User: The target is a bacterial DUF2293 domain-containing protein: MNRREAIESAVRILAPRIPRHEFEAVTDHALGSRGLHAASPETAAWLSLTAYIRHRLTDYDDLLNDGYDMESARFFVLDDMNGILEEWGSPRRVQAEDEPE

The starting design is a 78-residue minibinder: MTHRELVKELKELDRKLHKILRAVKDSKKEEDKKIVKEIEELQKQMMFWMKQPEATDDVIKQLKKLLKEAEKLVAKVS

What does the site look like?

Advisor: It is a mostly helical patch where the target's Tyr68, Phe75 and Phe76 sit among acidic residues. The binder's first helix presents Lys11, Asp14, Arg15, His18 and Arg22, and its second adds Met47, Met50 and Lys51. All structures and binding effects here are computed predictions, so experiments might show otherwise.

User: What does Lys51Met do to the binder?

Advisor: Lys51 forms a salt bridge with target Glu71 and rests against Phe75. The modelled interaction gets weaker, and the mutant cannot be placed reliably. Methionine is similarly long but uncharged, so the missing charge is the likely cause.

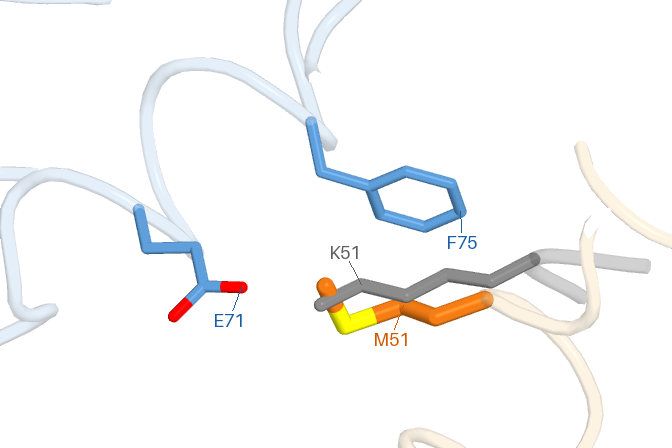
Lys51Met near target Glu71 and Phe75, with the old side chain gray, the new one orange and target residues blue. Throughout, dashed lines are the polar contacts of just the one model drawn; a bond that most other predictions lack is treated as absent in the text.

User: What about Arg22His with Lys51Phe?

Advisor: Arg22 pairs with target Asp66 and hydrogen-bonds to its backbone, while Lys51 pairs with target Glu71. This mutant is far inferior by the score, with no dependable pose. Losing the charges may explain it, though their effects cannot be separated.

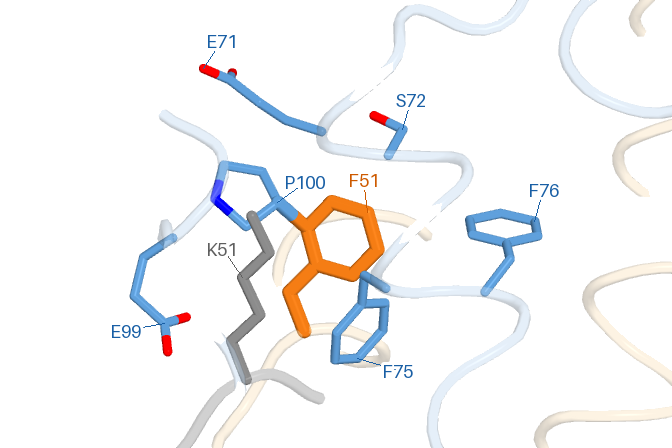
Lys51Phe with target Glu71, Ser72, Phe75 and Phe76.

User: And Lys51Tyr alone, beside target Glu71 and Phe75?

Advisor: It is predicted to be strongly deleterious. The binding geometry is uncertain, but an aromatic ring apparently cannot replace a flexible chain with a positive tip.

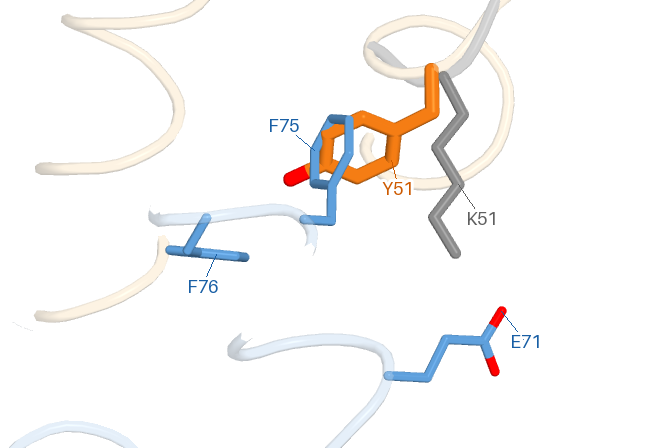
Lys51Tyr laid onto the earlier design's pose, near target Glu71, Phe75 and Phe76.

User: Binder Met50 leans on target Phe75. How does Met50Ile fare?

Advisor: It is expected to hurt, and no clear arrangement emerges. Isoleucine is also hydrophobic, but its shorter, branched shape may reach the ring less easily. The starting design remains the incumbent, the best so far.

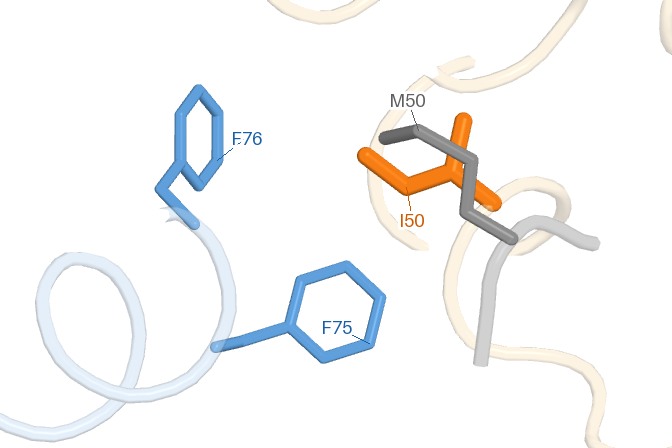
Met50Ile beside target Phase75 and Phe76.

User: What happens with Asp58Glu and Glu71Gln, in the binder's third helix?

Advisor: Neither Asp58 nor the binder's own Glu71 touches the target consistently. The modelled interaction gets stronger, and both changes carry forward. The new residues also lack steady target contacts, and binder Met47 loses its contact with target Phe75, so the contacts do not explain the gain.

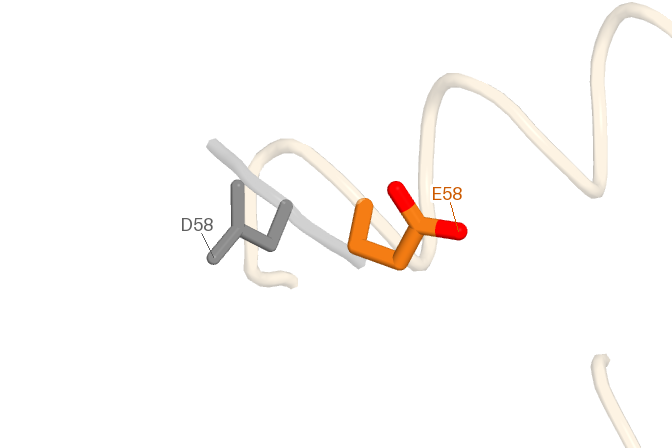
Asp58Glu, with no target residue close enough to draw.

User: What about His18Ile with Arg22Tyr?

Advisor: In the incumbent, His18 lies against target Asp66, Gly67 and Tyr68, and Arg22 pairs with that same aspartate. The mutant is expected to hurt badly and has no trustworthy pose. Two largely hydrophobic replacements may suit this acidic edge poorly.

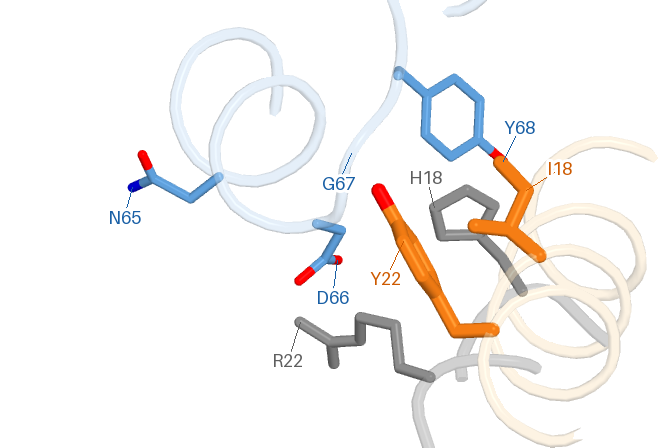
His18Ile and Arg22Tyr near target Asn65, Asp66, Gly67 and Tyr68.

User: Suppose Arg22Met and Lys51Met replace the salt-bridge partners of target Asp66 and Glu71?

Advisor: The modelled interaction gets much weaker, leaving the binder's placement unresolved. Lys51Met is already unfavorable alone, so this result need not mean that methionine is harmful at binder position 22.

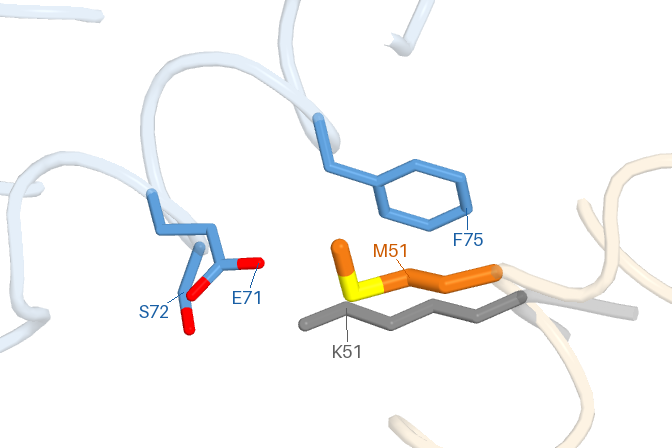
Lys51Met beside target Glu71, Ser72 and Phe75.

User: And Met50Leu with Lys51Asp?

Advisor: Both original residues touch target Phe75, and Lys51 also pairs with target Glu71. The combination is predicted to be highly deleterious. There is no reliable structure to inspect, but aspartate plausibly repels the glutamate that lysine attracts. Leucine's share is unknown.

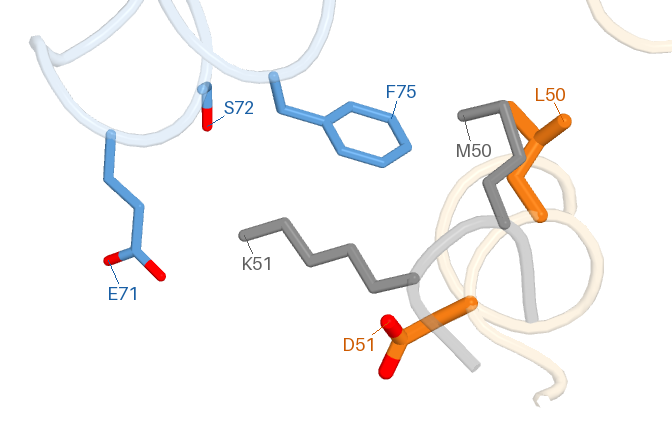
Met50Leu and Lys51Asp near target Glu71, Ser72 and Phe75.

User: How do Arg15Met and Met47Asn fare together?

Advisor: Arg15 makes a salt bridge to target Asp59 and lies along Leu63 and Phe76, while Met47 meets target Ser72 and Phe76. By the score, the mutant is far inferior, and its docking is uncertain. It removes a charge at one position and hydrophobic bulk at the other, and either could matter.

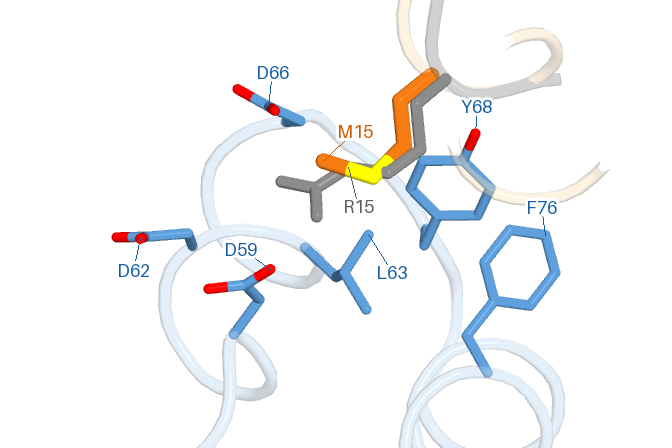
Arg15Met among target Asp59, Asp62, Leu63, Asp66, Tyr68 and Phe76.

User: What about Met47Ile with Lys51Gly?

Advisor: Between them, these second-helix residues cover target Glu71, Ser72, Phe75 and Phe76. The changes are expected to hurt considerably, and no convincing complex results. Glycine has no side chain to pair or pack with and tends to loosen helices, which may contribute.

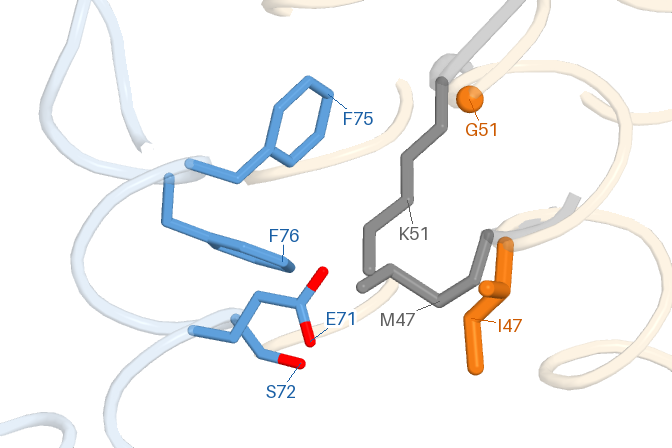
Met47Ile and Lys51Gly laid onto the earlier design's pose, near target Glu71, Ser72, Phe75 and Phe76.

User: Gln43, in the binder's second helix, has no lasting target contact. What does Gln43Lys do?

Advisor: It is predicted to be beneficial and joins the incumbent. Lys43 only grazes target Tyr68. Elsewhere, binder Arg22 regains its hydrogen bond to the backbone of target Asp66, and binder Met47 trades target Ser72 for Phe75. Those shifts, or extra positive charge near an acidic surface, might account for the gain.

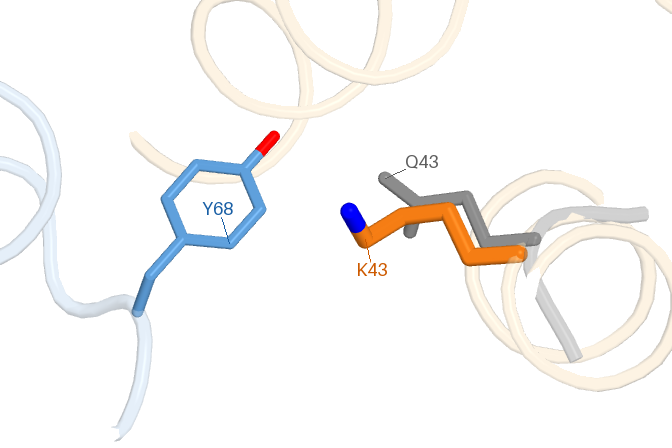
Gln43Lys beside target Tyr68.

User: And Lys11Leu with Arg22Thr?

Advisor: Lys11 lies across target Phe75 and Phe76 and hydrogen-bonds to the Phe75 backbone, while Arg22 holds target Asp66. The modelled interaction becomes much weaker. Leu11 keeps the ring contacts without the hydrogen bond, Thr22 has no steady partner, and binder Arg15 stops packing against target Asp59. The lost polar contacts are a plausible cause.

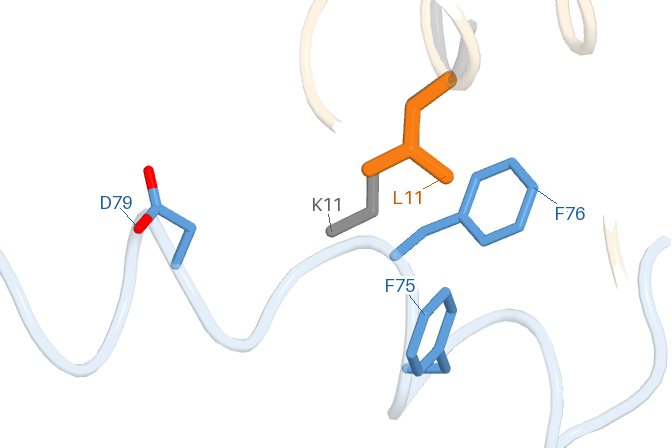
Lys11Leu near target Phe75, Phe76 and Asp79.

User: What happens with Arg4Lys and Lys43Arg?

Advisor: Arg4, in the first helix, forms a salt bridge with target Asp79, and Lys43 brushes target Tyr68. This mutant is far inferior by the score. Lys4 and Arg43 only skim those respective partners, and binder Arg15 loses packing against target Asp59 and Phe76. Both changes conserve charge, so side-chain shape probably matters.

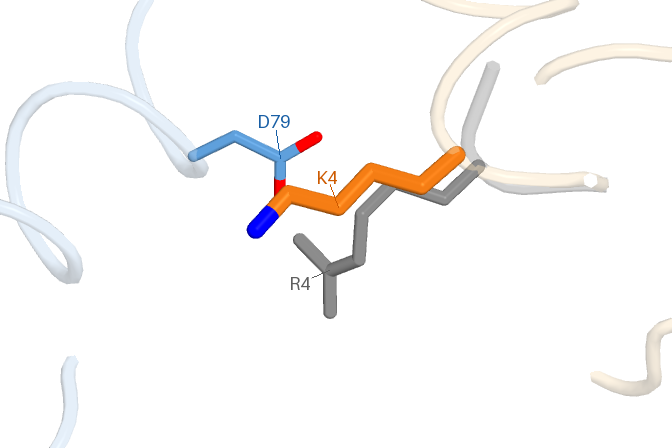
Arg4Lys beside target Asp79.

User: How about Lys11Met with Lys51Leu?

Advisor: Both lysines touch target Phe75, with Lys11 bonding to its backbone and Lys51 pairing with target Glu71. The pair is predicted to be deleterious. Met11 still meets both target phenylalanines, and Leu51 rests on target Glu71 and Phe75. Binder Val7 and Met50 pick up target Phe75 and Phe76 respectively, while binder Met47 swaps target Phe75 for Ser72. The added packing apparently cannot repay the lost hydrogen bond and salt bridge.

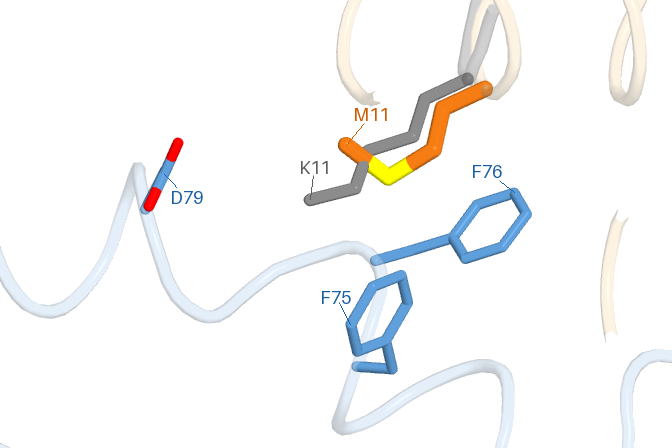
Lys11Met with target Phe75, Phe76 and Asp79.

User: What do Arg15Trp and Lys19His do in the first helix?

Advisor: Arg15 pairs with target Asp59, while Lys19 scarcely reaches target Asp66. The modelled interaction gets weaker. Trp15 spreads over target Asp59, Asp62, Leu63 and Tyr68, its backbone bonding to that tyrosine, and both new residues hydrogen-bond to target Asp66. The vanished salt bridge may be worth more than these additions.

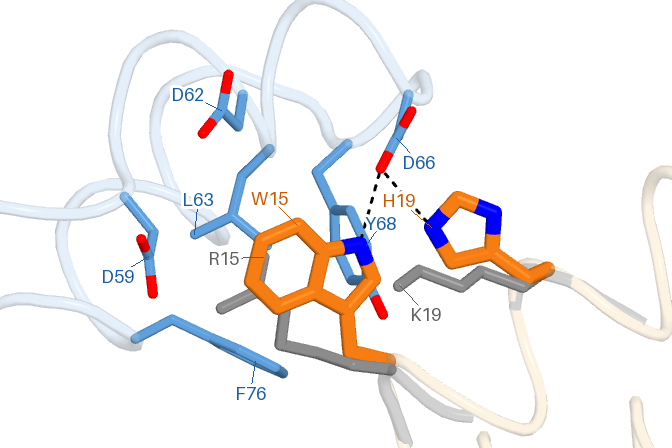
Arg15Trp and Lys19His among target Asp59, Asp62, Leu63, Asp66, Tyr68 and Phe76.

User: Binder Lys11 and Met47 both cover target Phe75 and Phe76. What about Lys11Ser with Met47Ala?

Advisor: Together they are expected to hurt greatly. The pose is unsettled, but such short side chains would probably leave the two rings poorly covered.

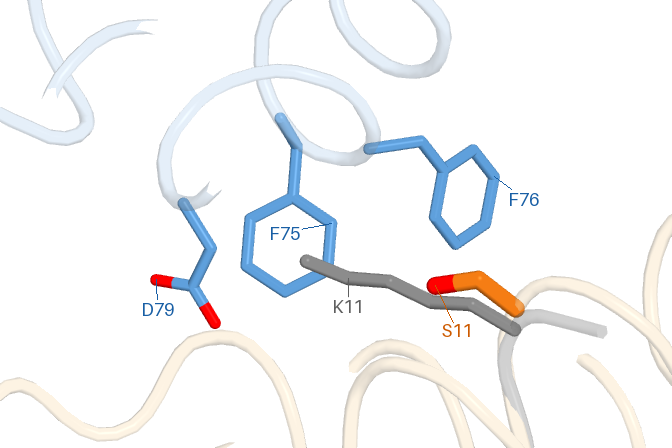
Lys11Ser near target Phe75, Phe76 and Asp79.

User: And Arg4Lys with Arg22Met, where the arginines pair with target Asp79 and Asp66?

Advisor: This mutant is superior by the score and becomes the incumbent. Lys4 has no steady target contact and Met22 only brushes target Asp66, so two salt bridges disappear and the contacts leave the improvement unexplained. Each change also appears in an earlier losing pair, which casts suspicion on their companions, Lys43Arg and Lys51Met, though the backgrounds are not all the same.

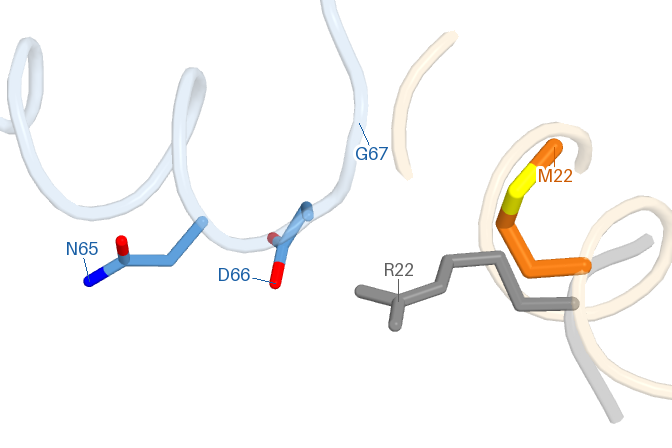
Arg22Met beside target Asn65, Asp66 and Gly67.

User: What about Arg15Tyr with Met22Lys?

Advisor: Arg15 pairs with target Asp59 and lies against Leu63 and Phe76, while Met22 hardly meets target Asp66. The prediction is strongly deleterious. Tyr15 touches target Leu63, Asp66 and Tyr68 and hydrogen-bonds to Asp66, but gives up Asp59 and Phe76. Lys22 restores the salt bridge and backbone hydrogen bond to target Asp66, so losing Arg15 seems the likelier cause.

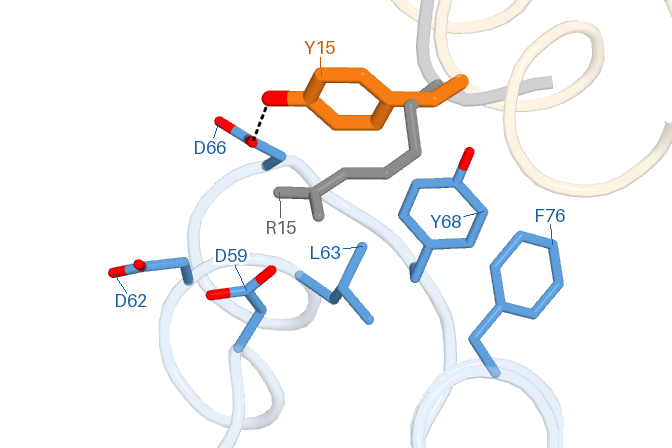
Arg15Tyr among target Asp59, Asp62, Leu63, Asp66, Tyr68 and Phe76.

User: What does Asp14Pro do?

Advisor: Asp14 hydrogen-bonds to target Tyr68 through both side chain and backbone, and sits against target Phe76. The modelled interaction gets far weaker, with no credible placement. Proline removes the carboxylate and probably distorts the first helix in the middle of the interface.

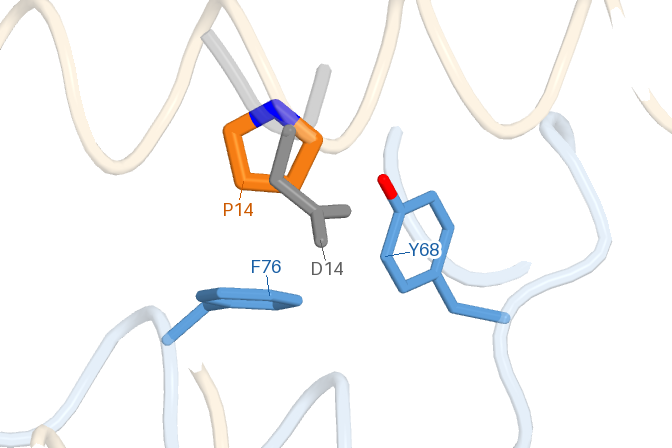
Asp14Pro beside target Tyr68 and Phe76.

User: Which design comes out best overall?

Advisor: The binder carrying Arg4Lys, Arg22Met, Gln43Lys, Asp58Glu and Glu71Gln is far superior to the start by the score, and its interface is predicted with confidence. Its sequence is: MTHKELVKELKELDRKLHKILMAVKDSKKEEDKKIVKEIEELKKQMMFWMKQPEATDEVIKQLKKLLKEAQKLVAKVS

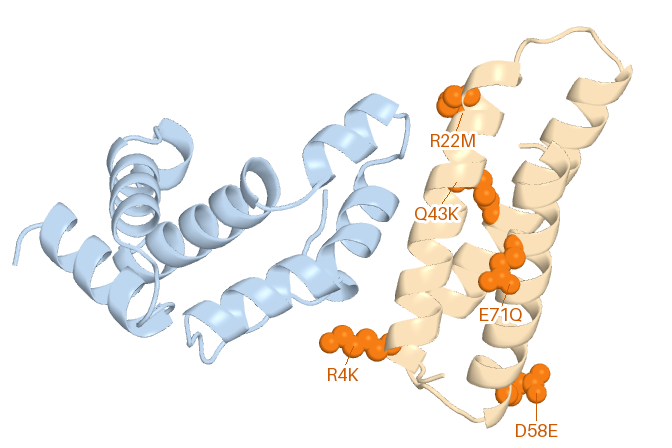
The whole final complex, with the target pale blue, the binder pale orange and side chains that differ from the start as orange spheres.

User: So what does this target want from a binder?

Advisor: The predictions favor long, positively charged side chains that lie against its aromatic rings and end at its acids. In the best design, binder Lys11 covers target Phe75 and Phe76, bonds to their backbones and pairs with Asp79. Binder Arg15 reaches target Asp59, and binder Lys51 reaches target Glu71. The case for Lys51 is clearest, because single changes isolate it.

Around these, the favored design keeps polar Asp14 and His18 for hydrogen bonds to target Tyr68 and the Asp66 backbone, and flexible, hydrophobic Met47 and Met50 against the target's phenylalanines. The predicted gains all come from outside this core: lysine at binder position 43, and two pairs of changes whose members cannot be credited separately. Salt bridges from binder positions 4 and 22 appear dispensable.

The predictions disfavor trading the core's positive charges for hydrophobic or aromatic groups, even when new contacts form. They also argue against isoleucine at binder position 50, shrinking positions 11 and 47 together, an acid or glycine at 51, and proline at 14.